# Fitting an antibody to a helix and strand of TatB

This site mixes two kinds of chemistry. A helix presents acidic and basic side chains that need polar partners, while beside them, and on the neighboring strand, lie hydrophobic groups that need covering. An antibody must satisfy both on the target, a bacterial protein annotated as preprotein translocase subunit TatB. All structures and binding effects here are computed, not measured.

Target sequence: MVTIDARGLSCPIPVLKTKQAVKNKEKDLEIISDNNASMENILKYLRAEGYNFAVTEVEDDYIIKAKG

Starting antibody Fv: VH: EVQLVESGGGLVQPGGSLRLSCAASGFTVRDYEVHWVRQAPGKGLEWVAYISVDKGKTSYADSVKGRFTISADTSKNTAYLQMNSLRAEDTAVYYCARIDPQNLDLIAFDYWGQGTLVTVSS VL: DIQMTQSPSSLSASVGDRVTITCRASQSIYSFLAWYQQKPGKAPKLLIYSASTLQSGVPSRFSGSRSGTDFTLTISSLQPEDFATYYCQQTLNFPLTFGQGTKVEIK

Computed backbone of the complex, before any changes:
């Protein structure tokens, strides 16, 4: 499982880091996001790549766990 | 013009098999998600399966896993649904529909075929 | 699996009425929701995607909104061609799932 901490990063960097992990054929991903817009953009991309995912909201953060 | 045309529906006995086709024009099956959605007479919509050839992905509803197989022939620009071990509850109109995976803002079925009827009855 | 619960299952309305249909997701789906219209004997037609974005060619009397896991389709002034069955669908996770449908009938 690969963990990507995308907190404090501005668009489009959170999605770009996620894209790199997908291109590396990582099947199990964890992405940490600190805002709704970034989180939804990551989900849109993961959905288009055929991943299933769960999102857990912890305080002001989103923990995205995705399986490809 | 984007078009999906289903074919291959018909009457089949329980336990039988049938293969549906979804012929696409105006877009390339290789580059799009192709989905099957069914509707039993007088009932609502039920998602069945999808294929993304480019991504190498398929997924199935639990109700059809192990019995149905989705595939595509990119040279014919056509997707297929092989349905085995058919049951009465599989009786439905089967639609194919697409999602553009490159348009991340439009994650929805923007085009549908007109459907093909499958009747599973003794 | 994410369950989508639509209400009402049917309604009767007159031309010119404001019609509201609701859909509730069993868990958060954020903005990953579409609305479809289906007339008898026809395939569904996309009306709204991403919860509130109107599909090209759909009349502006249709609108969608979201509050948490509750989603609303509104027809501001019902027209004769709007008598149909409406479905919501979550587009977040597989398996993709639909609401049970809402039939809008002439009063």
């Amino acid at each position: 499982m690969v963990t990507i901490d995308a907190r404090g990063l501005s668009c489009p960097i959170p999605v770009l880091k996620t894209k790199q992990a997908v291109k590396n054929k990582e099947k199990d991903l964890e992405i940490i996001s600190d805002n709704n817009a970034s989180m939804e953009n990551i989900l849109k991309y993961l959905r288009a790549e055929g991943y299933n995912f769960a999102v857990t909201e912890v305080e002001d953060d989103y923990i995205i766990k995705a399986k490809g | 013009e984007v078009q999906l045309v289903e074919s291959g529906g018909g009457l089949v006995q329980p336990g039988g098999s049938l293969r549906l086709s979804c012929a696409a024009s105006g877009f390339t099956v290789r580059d799009y998600e192709v989905h099957w959605v069914r509707q039993a007479p007088g009932k609502g919509l039920e998602w069945v399966a999808y294929i993304s050839v480019d991504k190498g992905k398929t997924s199935y509803a639990d109700s059809v896993k192990g019995r149905f197989t989705i595939s595509a022939d990119t040279s014919k620009n056509t997707a297929y649904l092989q349905m085995n071990s058919l049951r009465a509850e599989d009786t439905a109109v089967y639609y194919c529909a697409r999602i553009d995976p490159q348009n991340l803002d439009l994650i929805a079925f923007d085009y549908w075929g007109q459907g093909t009827l499958v009747t599973v009855s003794s | 699996d994410i369950q989508m619960t639509q209400s009402p299952s049917s309604l009767s309305a007159s031309v010119g009425d404001r019609v509201t249909i609701t859909c509730r997701a069993s868990q958060s789906i954020y903005s990953f929701l579409a609305w479809y219209q289906q007339k008898p004997g026809k395939a569904p037609k996309l009306l709204i995607y991403s919860a509130s974005t109107l599909q090209s060619g759909v009349p502006s009397r249709f609108s969608g909104s979201r509050s948490g896991t509750d989603f609303t389709l509104t027809i501001s002034s019902l027209q004769p061609e709007d008598f149909a069955t409406y479905y919501c669908q979550q587009t977040l996770n597989f398996p993709l799932t639909f609401g049970q449908g809402t039939k809008v009938e002439i009063k």

Numbering is sequential along each chain. Antibody residues are labelled heavy or light, and each design is compared with the template, the best design so far.

## Heavy isoleucine 99 to valine, light tyrosine 30 to aspartate, light phenylalanine 32 to histidine

Heavy Ile99 grazes target Arg47. Light Tyr30 lies across target Met39, Glu40, Leu43 and Val55 and hydrogen-bonds to Glu57, while light Phe32 covers target Leu43 and Lys44.

The design is expected to reduce affinity sharply and is dropped. Heavy Val99 has no steady contact, light His32 keeps only target Lys44, and light Asp30 sits against target Glu40. Charge repulsion and lost hydrophobic cover probably both contribute.

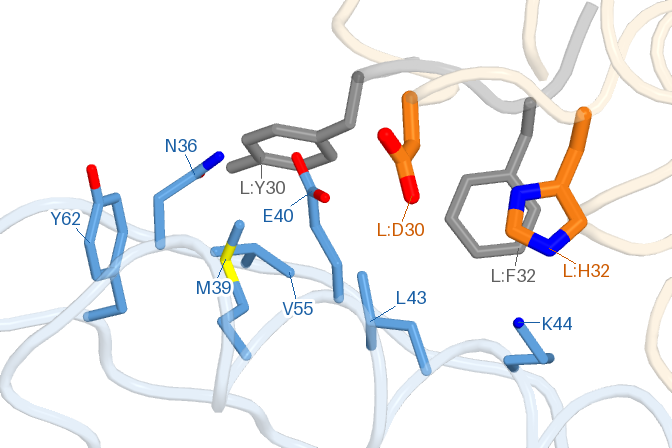
Light tyrosine 30 to aspartate and phenylalanine 32 to histidine near target Glu40, Leu43 and Lys44, with old side chains gray, new ones orange and the target blue. Throughout, dashed lines are the polar contacts of just the one model drawn; some don't hold up in repeat predictions, and the text doesn't count them.

## Heavy proline 101 to valine, light leucine 96 to phenylalanine

Heavy Pro101 only brushes target Ala48, as light Leu96 does target Arg47.

Together the mutations are expected to enhance affinity, and both enter the template. Heavy Val101 remains peripheral, but light Phe96 rests against target Arg47. Aromatic rings suit arginine, which may outweigh the backbone hydrogen bonds lost at light Thr91 and Phe94, though neither mutation is tested alone.

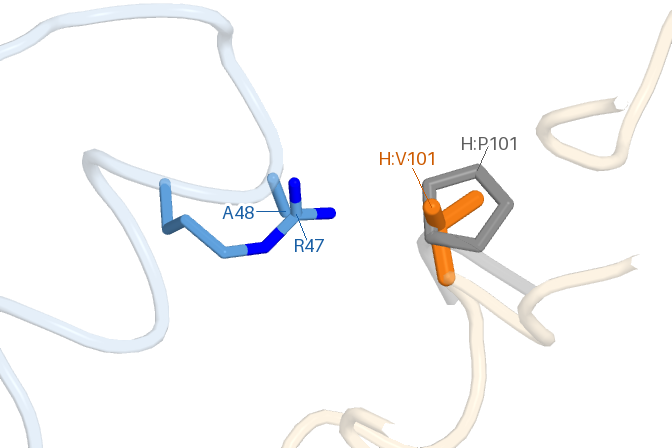
Heavy proline 101 to valine beside target Arg47 and Ala48.

## Light serine 31 to proline

Light Ser31 hydrogen-bonds to target Glu40.

Proline is expected to reduce affinity, so serine stays. The ring touches target Glu40 but has neither a hydroxyl nor a backbone NH to offer its carboxylate, which likely explains the loss.

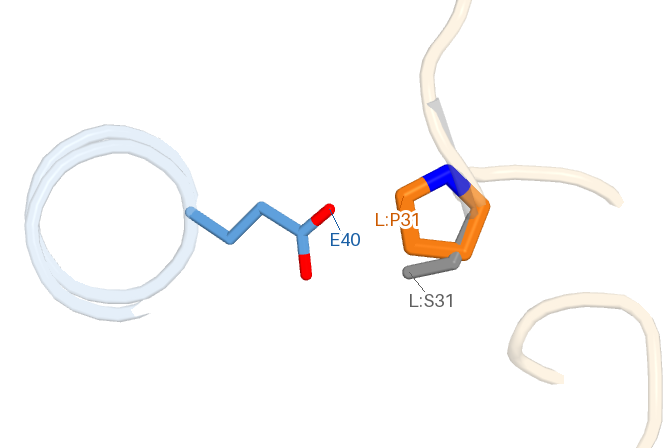
Light serine 31 to proline beside target Glu40.

## Light serine 31 to aspartate, light phenylalanine 32 to isoleucine

Both residues meet target Glu40, the serine through its hydrogen bond, and light Phe32 also covers target Leu43 and Lys44.

A large reduction in affinity is expected, and the template stands. Light Asp31 brings negative charge up to target Glu40, while light Ile32 reaches only target Lys44. Either could be costly.

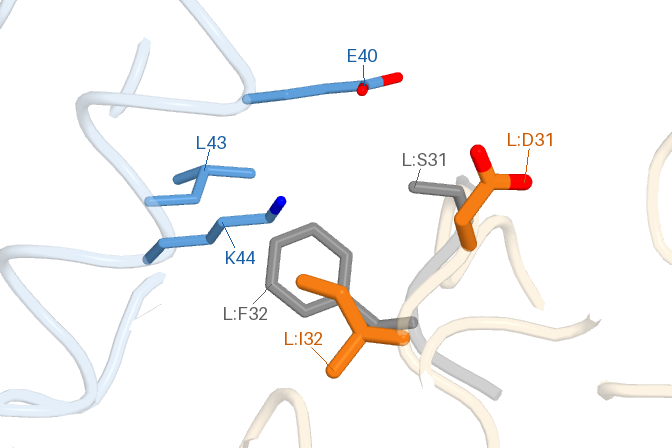
Light serine 31 to aspartate and phenylalanine 32 to isoleucine near target Glu40, Leu43 and Lys44.

## Heavy glutamate 33 to isoleucine, light tyrosine 30 to lysine

Heavy Glu33 forms a salt bridge with target Arg47. Light Tyr30 now contacts target Met39, Glu40, Val55, Tyr62 and Glu57.

This pair is expected to reduce affinity greatly and is discarded. The model finds no reliable binding arrangement, so new contacts cannot be read. Removing two anchors at once is a plausible cause.

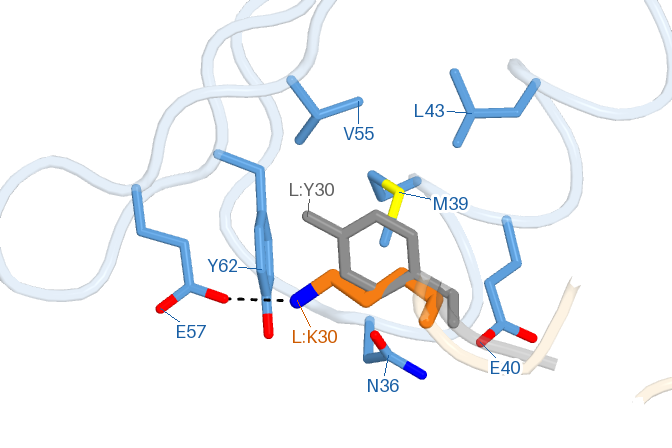
Light tyrosine 30 to lysine, with target Met39, Glu40, Val55 and Glu57.

## Light leucine 92 to tyrosine

Light Leu92 sits against Phe53 on the target's strand.

Tyrosine is expected to enhance affinity and joins the template. It keeps the same partner, perhaps fitting it better ring against ring. Nearby, light Asn93 and Phe94 gain contact with target Asn52, the latter adding a backbone hydrogen bond.

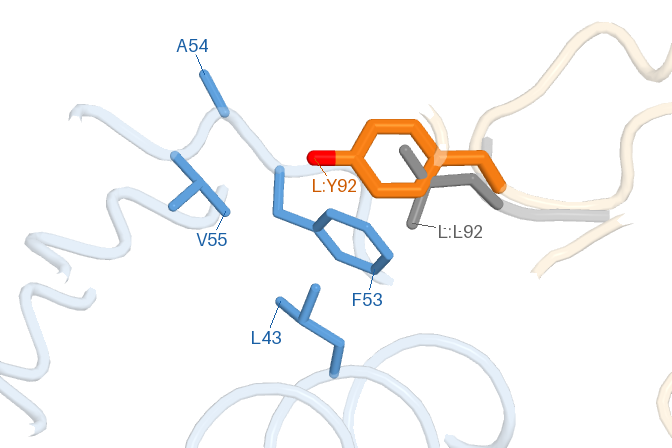
Light leucine 92 to tyrosine near target Leu43, Phe53 and Val55.

## Light tyrosine 30 to arginine, serine 31 to alanine and tyrosine 92 to tryptophan

Light Tyr30 spans target Met39, Glu40, Val55 and Glu57, light Ser31 bonds to target Glu40, and light Tyr92 contacts target Phe53.

Affinity is expected to fall, so none is kept. The new contacts look attractive: light Arg30 pairs with target Glu40 and hydrogen-bonds to Asn36, and light Trp92 covers target Leu43, Phe53 and Val55. Apparently they cannot repay the hydrogen bonds lost with tyrosine and serine, or the broken salt bridge between heavy Lys55 and target Glu49.

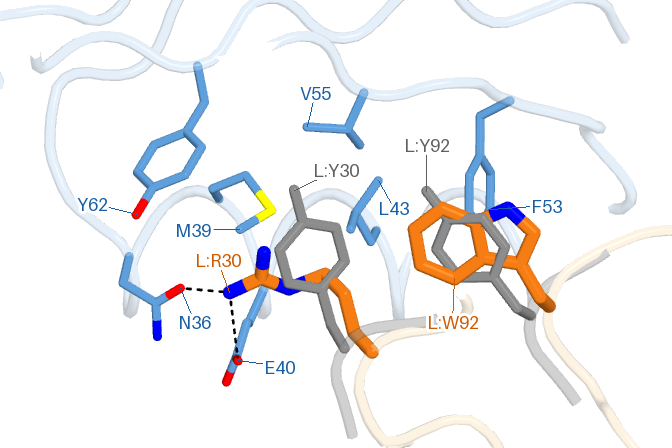
Light tyrosine 30 to arginine and tyrosine 92 to tryptophan near target Asn36, Glu40, Leu43 and Phe53.

## Heavy aspartate 105 to leucine

Heavy Asp105 forms a salt bridge with target Lys44.

The mutation is expected to reduce affinity, and aspartate remains. Leucine hardly reaches the lysine, so the design seems to surrender a charge pair without gaining useful packing.

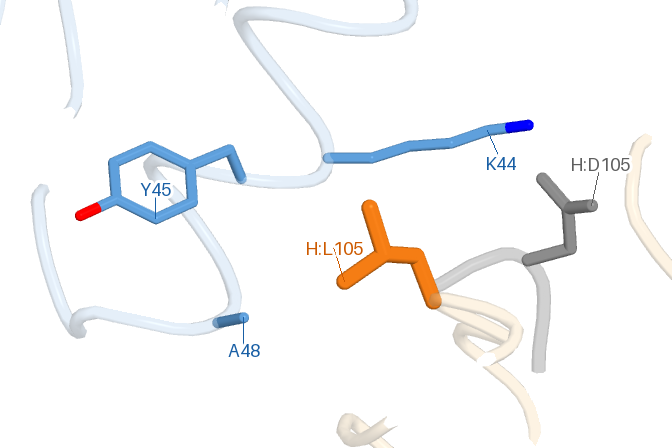
Heavy aspartate 105 to leucine near target Lys44, Tyr45 and Ala48.

## Light tyrosine 92 to leucine, light asparagine 93 to glutamine

Light Tyr92 contacts target Phe53, while light Asn93 touches target Asn52 and hydrogen-bonds to the Phe53 backbone.

Affinity is expected to stay about the same, and the template is retained. Leucine still meets target Phe53, but glutamine only skims it. Added packing by light Tyr30 and Phe32 may compensate, though the contacts do not settle this.

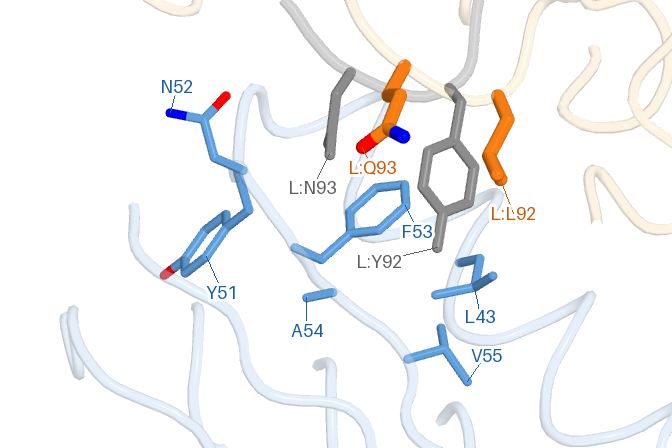
Light tyrosine 92 to leucine and asparagine 93 to glutamine near target Asn52 and Phe53.

## Light tyrosine 30 to asparagine, serine 31 to arginine and asparagine 93 to methionine

These three light residues hydrogen-bond to target Glu57, Glu40 and the Phe53 backbone, respectively.

The combination is expected to reduce affinity severely and is set aside. Light Asn30 touches only target Glu40 and Leu43, light Arg31 forms no salt bridge with that glutamate, and light Met93 scarcely reaches the strand. Losing all three bonds with little in return probably accounts for it.

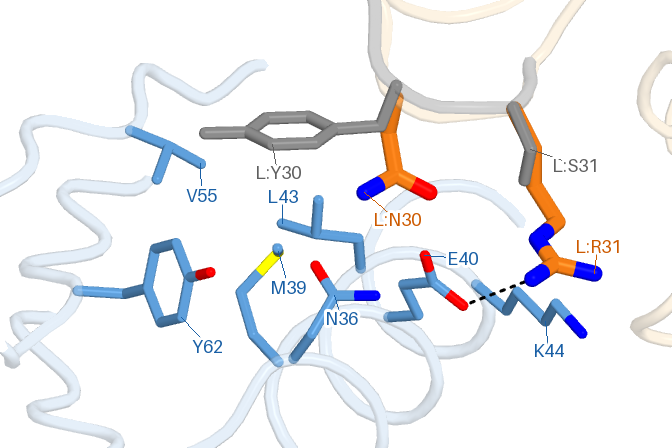
Light tyrosine 30 to asparagine and serine 31 to arginine near target Met39, Glu40 and Leu43.

## Heavy lysine 55 to threonine, heavy aspartate 105 to tyrosine, light asparagine 93 to glutamate

Heavy Lys55 and Asp105 form salt bridges with target Glu49 and Lys44, respectively. Light Asn93 bonds to the backbone of target Phe53.

A steep drop in affinity is expected, leaving the template unchanged. Heavy Thr55 and Tyr105 make only glancing contacts, and light Glu93 makes no lasting one. The likely cost is three polar interactions left unreplaced.

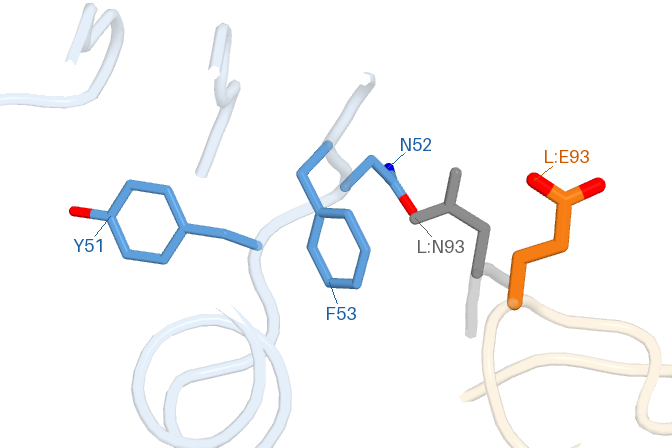
Light asparagine 93 to glutamate near target Tyr51, Asn52 and Phe53.

## Heavy glutamate 33 to tryptophan, light phenylalanine 94 to tyrosine

Heavy Glu33 pairs with target Arg47, and light Phe94 meets target Asn52 through packing and a backbone hydrogen bond.

These mutations are expected to reduce affinity markedly and are not kept. Light Tyr94 preserves the bond, and heavy Trp33 spreads from target Arg47 to Gly50. More contact seems a poor substitute for the arginine's counter-charge, although the two mutations cannot be separated.

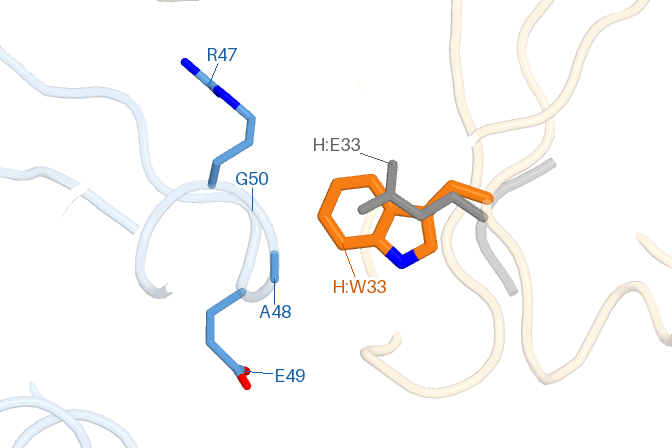
Heavy glutamate 33 to tryptophan beside target Arg47, Ala48, Glu49 and Gly50.

## Light tyrosine 30 to glycine, light phenylalanine 94 to histidine

Light Tyr30 links the target's helix to Val55 and Glu57, and light Phe94 holds target Asn52.

Here affinity is expected to fall heavily, so both aromatics stay. Glycine and histidine make only faint contacts. Light Arg66 gains a salt bridge to target Glu40, apparently too little to replace two rings and their associated hydrogen bonds.

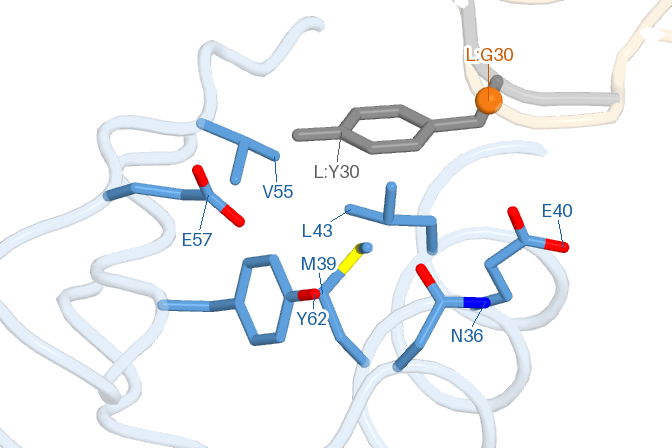
Light tyrosine 30 to glycine near target Met39, Glu40, Val55 and Glu57.

## Heavy leucine 106 to isoleucine, heavy isoleucine 107 to glycine, light asparagine 93 to isoleucine

Heavy Leu106 has no steady target contact, heavy Ile107 lies against target Lys44 and Arg47, and light Asn93 bonds to the backbone of target Phe53.

The trio is expected to enhance affinity and becomes the template. Neither new heavy residue holds the target, and heavy Asp105 loses its salt bridge. However, light Ile93 packs against target Phe53, light Tyr30 regains target Tyr62, and light Ser31 adds a backbone hydrogen bond to target Glu40. The light chain may be seating better, but no single mutation can be credited.

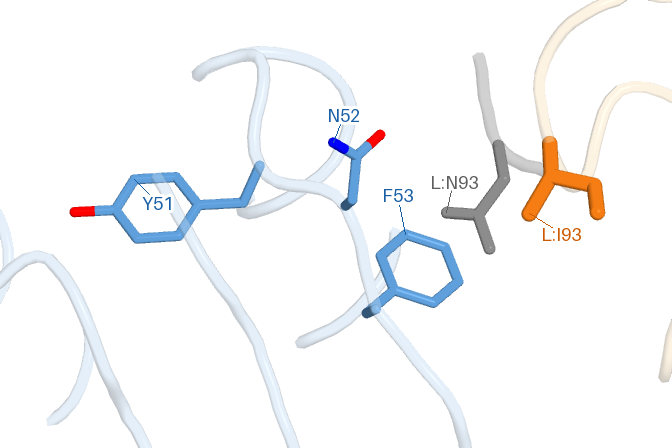
Light asparagine 93 to isoleucine near target Tyr51, Asn52 and Phe53.

## Heavy aspartate 105 to alanine, light phenylalanine 32 to valine

Heavy Asp105 now only grazes target Lys44, while light Phe32 covers target Glu40, Leu43 and Lys44.

The design is expected to reduce affinity substantially and is dropped. Heavy Ala105 makes a backbone hydrogen bond to target Lys44, but light Val32 touches only that lysine. As with histidine and isoleucine, the smaller side chain loses target Leu43, suggesting that the phenyl ring's reach matters.

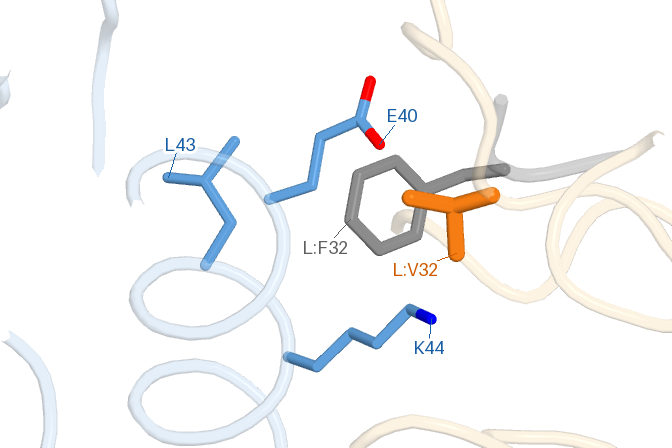
Light phenylalanine 32 to valine near target Glu40, Leu43 and Lys44.

## What this target wants

The best design carries heavy Val101, Ile106 and Gly107 with light Tyr92, Ile93 and Phe96. Its interface is confidently modelled, and it is expected to enhance affinity greatly over the start.

Final sequence: VH: EVQLVESGGGLVQPGGSLRLSCAASGFTVRDYEVHWVRQAPGKGLEWVAYISVDKGKTSYADSVKGRFTISADTSKNTAYLQMNSLRAEDTAVYYCARIDVQNLDIGAFDYWGQGTLVTVSS VL: DIQMTQSPSSLSASVGDRVTITCRASQSIYSFLAWYQQKPGKAPKLLIYSASTLQSGVPSRFSGSRSGTDFTLTISSLQPEDFATYYCQQTYIFPFTFGQGTKVEIK

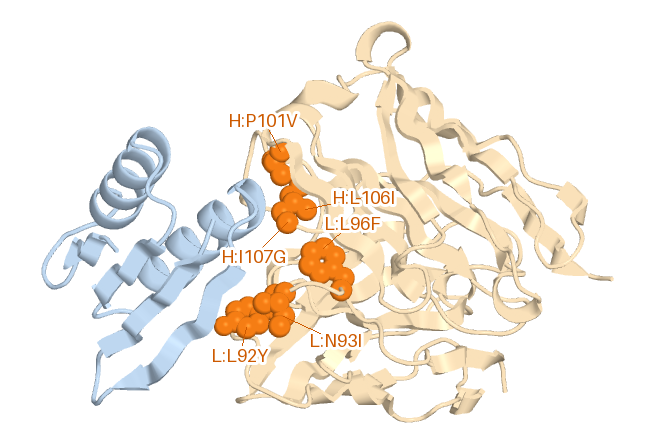
The final complex, with the target pale blue, the antibody pale orange and side chains that differ from the start as orange spheres.

The predictions favor aromatic cover from the light chain: Tyr30 over target Met39 and Val55 with a hydrogen bond to Glu57, Phe32 over target Leu43 and Lys44, and Phe96 against target Arg47. Target Phe53 suits light Tyr92 with hydrophobic Ile93 alongside, and target Glu40 favors a small hydrogen-bond donor, light Ser31.

From the heavy chain, they favor Glu33 opposite target Arg47 and Lys55 opposite target Glu49, with Val101 and Leu104 packing along the helix. Aspartate is preferred at heavy 105, although its salt bridge proves dispensable.

They disfavor acids beside target Glu40, replacing the rings at light 30 and 32, and trading charge pairs for bulk. Most of these lessons come from combined mutations, so they are firmer as patterns than for any one residue.